Side-chain substitutions in a minibinder against a DUF309 protein

The target is a DUF309 domain-containing protein from Bacillales.

Target sequence: MYHRLYIEYIYYFNVEQDYYECHEVMEELWLNEGRNRLLQALLQVAVGLHHFRNKNIEGAIRLFEAALAKSTDTWSGELGIDTDKLFTETREYLKKLYTYEKAPFSFYPLHISILDQQLHHAVAACVPKGVAEEDKF

Starting binder sequence: QPIRFRRAPRSEDQEDEDFLDLIIDLLLMLQTLQRENQNGPGSPGEGPKNRRRMIRYYQRAQEYLQIYLERRRRRQ

Structure prediction before any mutation:
């Protein structure tokens, strides 16, 4: 069984492409789970996409670089998702951002491939609650 | 029971650097929200929502910076 905030992060990432809410739920999860570096890397991928979508090229580069610096070791499958695919796609995204002035391109979302069927079903059934309203202030 | 995420071994210096990364990420999010607020055209109702987000991010950045500086002081 997966933590609710992790399920909601994937829902916001894949279904709504709501990177602000990705940041909210993953930051809360990261704080509660001992500041795990893999969780921080996932947060930074979403924030990088958020920056590019909002036309902050340098911010997107910074966030993708930080996420990829944390993506060492074989994390694939530990979280029930295909992390190798996600970080490979992030690396290809970053490559294109480095040459953005010469070869501009439009924002496109990434998609997290879910490997564990229990997680897949949890995300499919997700009705996100988010971080509690009181805690947001 | 929720599945616990495995923790990679890390030093106190690495933890401080990761925490500083979080602060920088928050400041970059604030920068984006400020630009969105200055550019005006967005979804209807985004102005007040963006202001609340900016206030919350500013408060979090202050909180995390204070924690980071306290940790640095104890280790120096």
């Amino acid at each position: 069984m997966y933590h609710r905030l992790y399920i909601e992060y994937i829902y916001y990432f894949n279904v709504e492409q709501d990177y602000y809410e990705c940041h909210e739920v993953m930051e809360e999860l990261w704080l509660n789970e001992g500041r795990n570096r893999l969780l921080q890397a996932l947060l930074q991928v979403a924030v990088g996409l958020h920056h590019f979508r909002n036309k902050n090229i340098e911010g997107a580069i910074r966030l993708f670089e930080a996420a990829l610096a944390k993506s060492t070791d074989t994390w694939s499958g530990e979280l029930g998702i295909d992390t190798d695919k996600l970080f490979t796609e992030t690396r290809e995204y970053l490559k294109k951002l480095y040459t953005y002035e010469k070869a501009p391109f439009s924002f496109y979302p990434l998609h997290i491939s879910i490997l564990d069927q229990q997680l897949h079903h949890a995300v499919a059934a997700c009705v996100p609650k988010g971080v509690a309203e009181e805690d947001k202030f | 029971q929720p599945i616990r995420f495995r923790r990679a071994p890390r030093s106190e210096d690495q933890e401080d650097e990761d925490f500083l990364d979080l602060i920088i990420d928050l400041l970059l999010m604030l920068q984006t929200l400020q630009r969105e607020n200055q550019n005006g055209p967005g979804s209807p109702g985004e102005g007040p929502k963006n202001r609340r987000r900016m206030i919350r991010y500013y408060q979090r950045a202050q909180e995390y910076l204070q924690i980071y500086l306290e940790r640095r002081r104890r280790r120096q």

All structures and changes in binding described here are computed, not measured.

The first mutant carries I24D, and predicted binding is unaffected. I24, in the binder's first helix, rests against target R62, which the aspartate only grazes. Opposite charges alone evidently bring no gain here, and the starting design remains the incumbent.

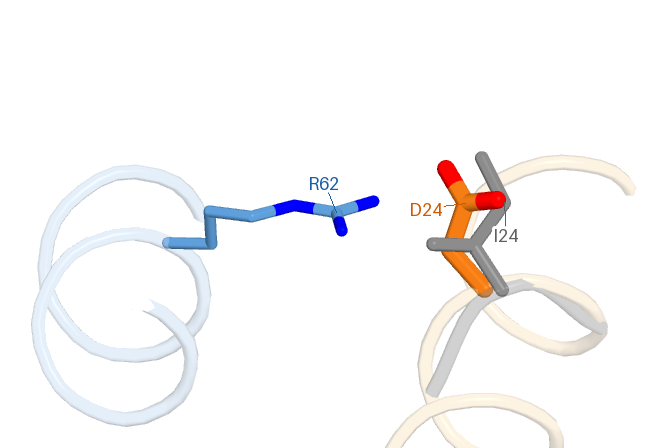
I24D beside target R62, with the old side chain gray, the new one orange and target residues blue. Dashes in these pictures mark polar contacts in a single prediction; the text counts only contacts that most of the models share.

Grafting Q14Y, D18H and Y57K onto the incumbent loosens its predicted grip. In the incumbent's first helix, Q14 touches target R37 and D18 forms a salt bridge with it. Y57, in the second helix, meets target Y20 and hydrogen-bonds to H23. The mutant cannot be placed reliably on the target, so losing the salt bridge is only one possible cause.

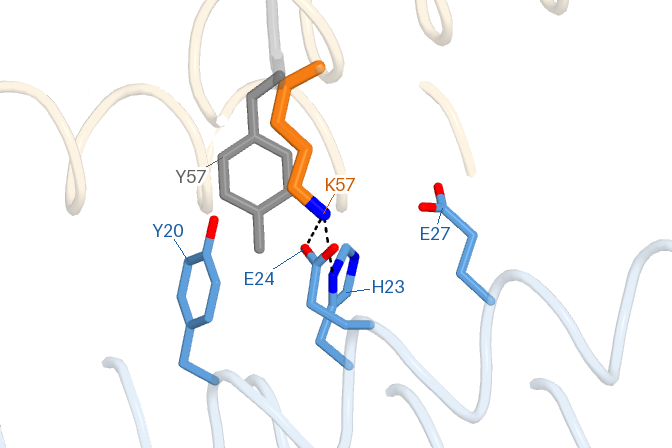
Y57K with target Y20, H23, E24 and E27.

As for L28W, the binder is expected to bind about as well as before. The first-helix leucine lies against target R62, whereas tryptophan reaches H51, N56 and G59. The site appears to have room for a large ring without rewarding it, and leucine stays.

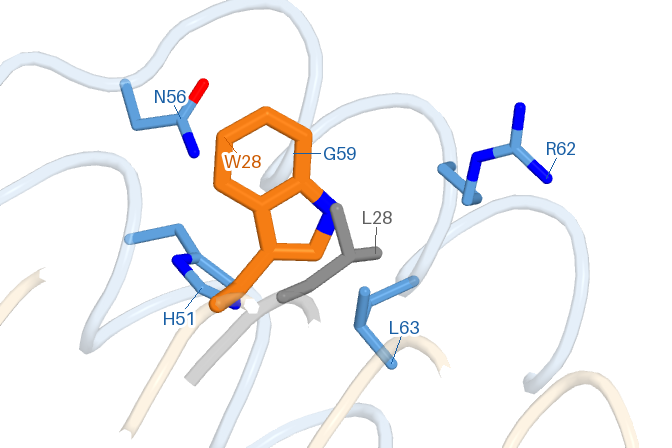
L28W among target H51, N56, G59, R62 and L63.

Together, D25W and T32V lower predicted affinity. Along the first helix, D25 hydrogen-bonds to target Q44 and pairs with R62, while T32 hydrogen-bonds to target H51. Tryptophan may be too bulky, and valine lacks threonine's hydroxyl, but with no trustworthy model of the complex neither explanation can be checked. Both substitutions are dropped.

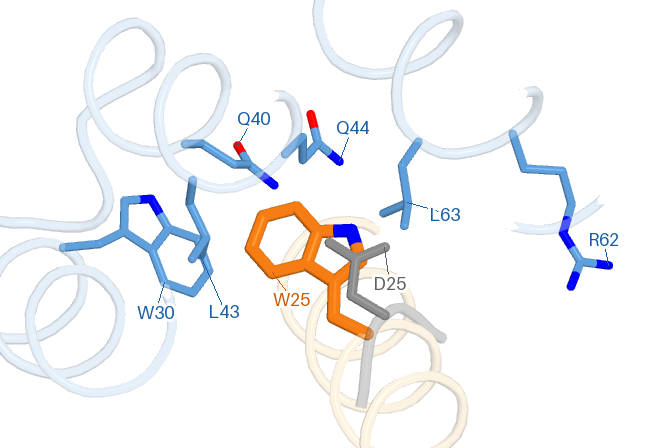
D25W with target W30, Q40, L43, Q44, R62 and L63.

The next mutant carries R10A, which leaves computed binding unchanged. R10, in the binder's opening loop, hydrogen-bonds to the backbone of target G34 and lies along R35 and R37. Alanine keeps none of these contacts. Their benefit may be offset by the cost of holding one arginine beside others. The incumbent stands.

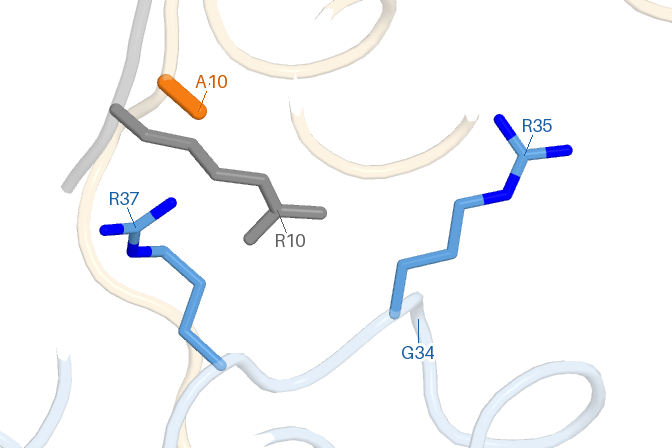
R10A near target G34, R35 and R37.

Introducing M29I does not alter the modelled grip. This first-helix methionine touches target Y20, V47 and H50, and isoleucine keeps Y20 and V47 while trading H50 for H23. Either hydrophobic shape seems to serve, and methionine is retained.

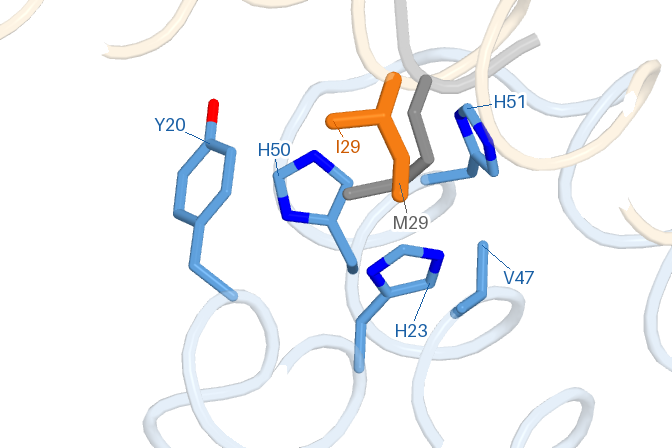
M29I among target Y20, H23, V47, H50 and H51.

With F5T and I24M, the binder is predicted to bind better. In the opening loop, F5 lies among target Y6, L29, E33, L39 and L79. Threonine keeps L79 and adds a hydrogen bond to target N36, while binder I3 moves against target E33 and bonds to it through the backbone. M24 only brushes target Q44, R62 and A66. The loop may be better seated, although neither substitution is tested alone. This mutant becomes the incumbent.

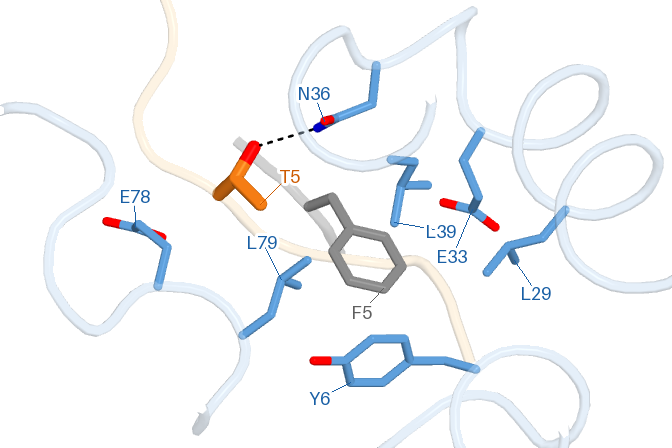
F5T with target Y6, L29, E33, N36, L39, E78 and L79.

L28A lowers predicted affinity. In the new incumbent, L28 nestles among target H51, G59, R62 and L63, but alanine just skims H51 and R62. Given that tryptophan is tolerated, the likely requirement is enough nonpolar bulk to cover this patch. Leucine is kept.

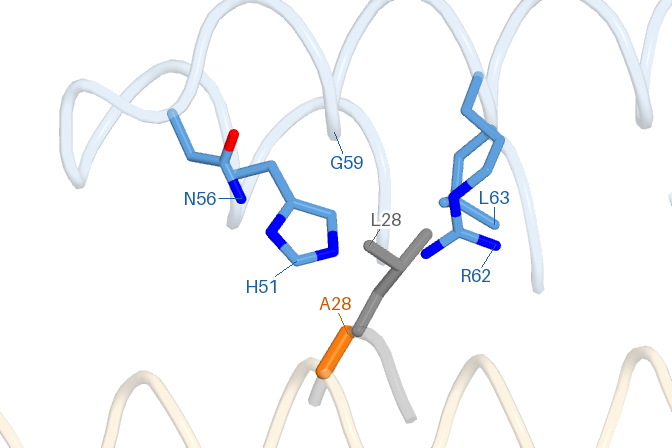
L28A among target H51, N56, G59, R62 and L63.

The mutant with L22M shows greatly enhanced binding in the prediction. L22, in the first helix, contacts target E27 and W30. Methionine holds both and extends to Q40 and L43, while binder D18 and F19 settle against target Q40 and W30, respectively. The longer, unbranched side chain probably fills space that leucine cannot reach. L22M joins the incumbent.

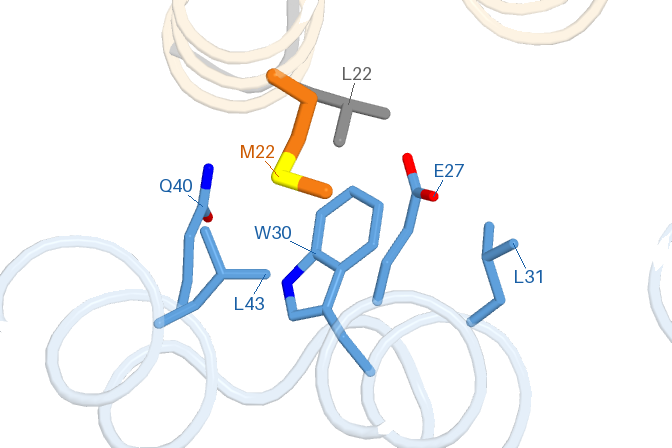
L22M among target E27, W30, L31, Q40 and L43.

Placing E63Q on the incumbent weakens its predicted hold. E63, in the second helix, touches F137 at the target's C terminus, whereas glutamine finds no lasting partner. The salt bridge from binder R60 to target E28 also disappears. These losses may contribute, though they are a thin explanation, and the substitution is discarded.

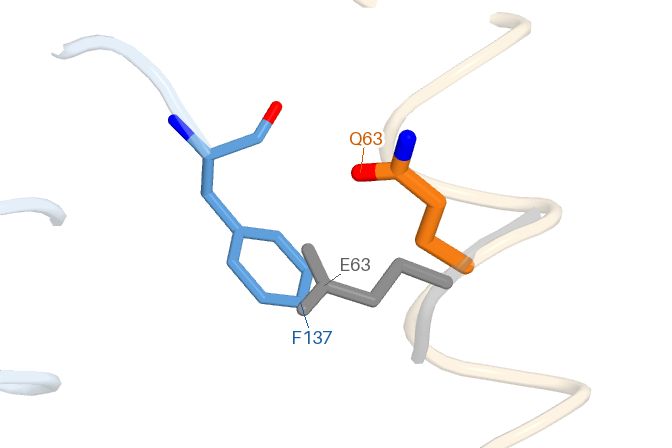
E63Q with target F137.

As for E15R, the binder ends up with far worse predicted binding. E15, in the first helix, forms a salt bridge with target R35. Arginine gains a hydrogen bond to the backbone of target G34 but sets a positive charge beside R35, and binder R10 loses its hold on that loop. Since R10A is tolerated, turning attraction into repulsion is the likelier cause. Glutamate stays.

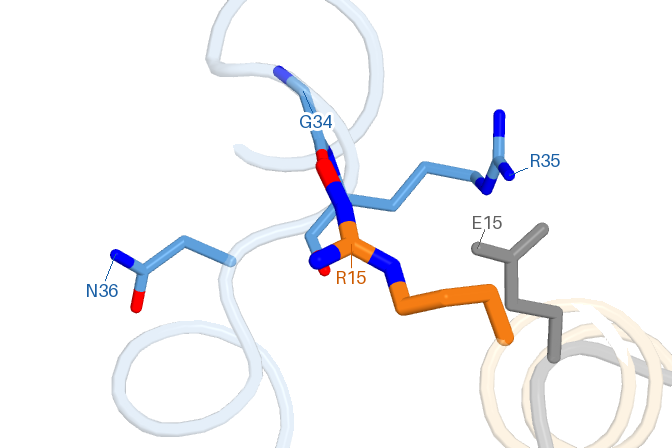
E15R near target G34, R35 and N36.

The combination of I3Y and E36F lowers computed affinity. Tyrosine keeps the loop isoleucine's contacts with target E33, L39 and L79 and adds H3 and Y6, but loses the backbone hydrogen bond to E33. In the first helix, E36 hydrogen-bonds to target Y20, while phenylalanine makes no steady contact. Broader contact in the loop fails to produce a net gain, and the incumbent is unchanged.

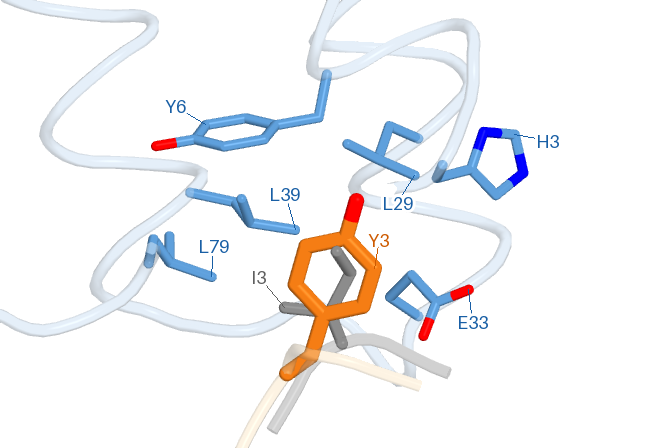
I3Y among target H3, Y6, L29, E33, L39 and L79.

Another mutant combines R6L, M24Y and L33P, and predicted binding is sharply diminished. In the loop, leucine lies against target W75, which R6 only grazes, and Y24 gains a hydrogen bond to target R62. P33, however, gives up leucine's contact with target Y20. Proline lacks the amide hydrogen needed within a helix and may distort the first helix, though its share of the loss is not isolated. The set is discarded.

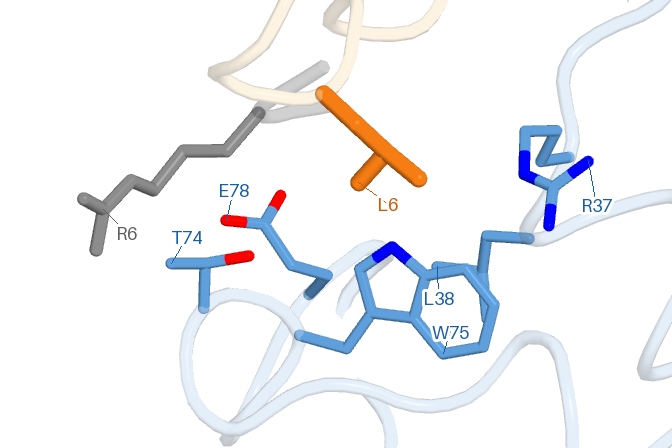
R6L with target R37, L38, T74, W75 and E78.

Grafting M24N and L33H onto the incumbent greatly loosens its modelled grip. Asparagine loses methionine's faint contact with target R62, and histidine only skirts target Y20 and H50. The earlier tolerance of aspartate at 24 casts suspicion on position 33, as does the previous mutant. In both, binder D18, L26 and L28 also lose contacts, suggesting a shifted helix. Neither substitution is kept.

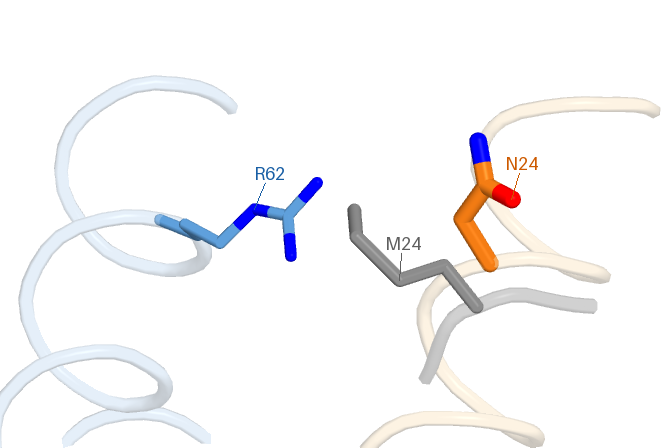
M24N beside target R62.

With D25V, M29L and Y57H, the binder is expected to bind better. D25 by now only brushes target L43, Q44 and L63, whereas valine fits against L43, V47 and L63. L29 keeps methionine's contacts with target Y20, H23 and V47 but releases H50. H57 exchanges tyrosine's contacts with target H23 and E24 for a hydrogen bond to Y20. A compact nonpolar residue at 25 plausibly suits its hydrophobic surroundings better than a charge, but the credit cannot be divided. All three enter the incumbent.

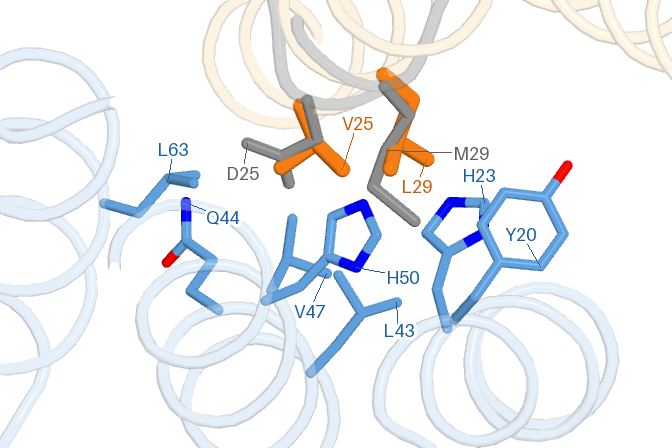
M29L and D25V with target Y20, H23, L43, Q44, V47, H50 and L63.

Pairing A8K with E63Q keeps predicted affinity unchanged. In the loop, lysine just reaches target T72 and T74, where alanine has no partner. Binder R60 again loses its bridge to target E28, so that loss alone does not explain the earlier E63Q result. E63 has no stable contact in this incumbent, which may be why replacing it now costs little. The pair is not adopted.

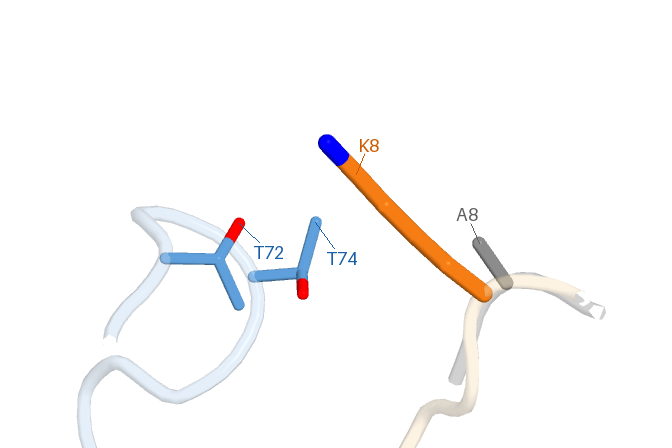
A8K near target T72 and T74.

When A8K is combined with E70D, computed binding is unaffected. Neither the loop position nor the second-helix position engages the target steadily, before or after. Both appear to lie outside the working interface, and the incumbent stands.

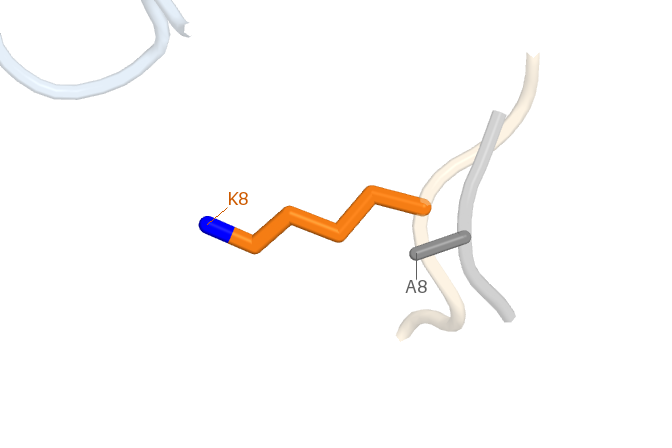
A8K, with no target residue close enough to be drawn.

Adding D13E leaves the predicted grip as it is. The substitution lengthens a first-helix side chain and preserves its charge, but neither form holds a target contact. Aspartate remains.

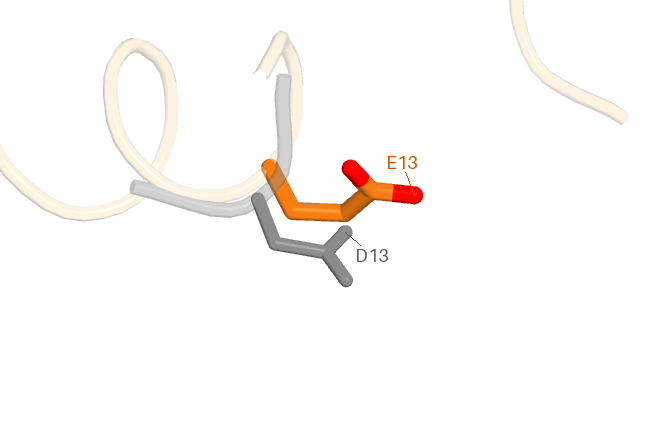
D13E, with no target residue near enough to show.

As for I3S, the binder is predicted to bind about as well as before. I3 lies among target L29, E33, L39 and L79, with a backbone hydrogen bond to E33, and serine retains none of this. The contacts do not explain the tolerance, although a flexible terminus may gain little from being pinned down. Isoleucine stays.

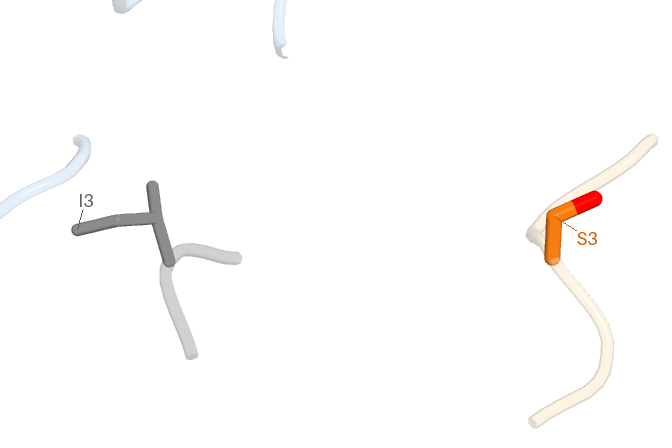
I3S, with the old binder laid onto the new pose and no target residue close enough to be drawn.

The best design overall carries F5T, L22M, I24M, D25V, M29L and Y57H. It is predicted to bind far better than the starting design, with a confidently modelled interface.

Final binder sequence: QPIRTRRAPRSEDQEDEDFLDMIMVLLLLLQTLQRENQNGPGSPGEGPKNRRRMIRHYQRAQEYLQIYLERRRRRQ

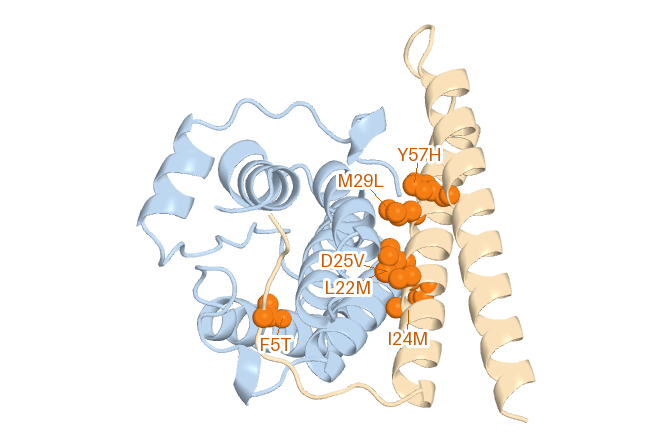
The final complex, with the target pale blue, the binder pale orange and side chains that differ from the start as orange spheres.

The predictions favor a nonpolar face on the binder's first helix. The clearest gain comes from a long, flexible methionine at 22, reaching from target W30 to Q40 and L43. Position 28 needs more bulk than alanine near target H51, G59 and L63, and leucine suffices. Position 29 accepts several aliphatic shapes against target Y20 and V47. Valine at 25, facing target L43, V47 and L63, is favored as part of a combination, as are T5, M24 and H57.

Around this core, the models favor complementary charge. Binder E15 is best left acidic near target R35, and binder D18 and D21 pair with target R37 and K70. On the second helix, R53, R56 and R60 meet target E21, E24, E27 and E28, although these pairs are not tested individually. The side chains at binder positions 3, 8, 10, 13 and 70 appear to matter little in the variants tried.

The clearest things to avoid, by these predictions, are arginine at binder position 15 and alanine at 28. Proline or histidine at 33, tryptophan at 25, phenylalanine at 36 and loss of the acid at 18 also warrant caution, though each appears only alongside other substitutions.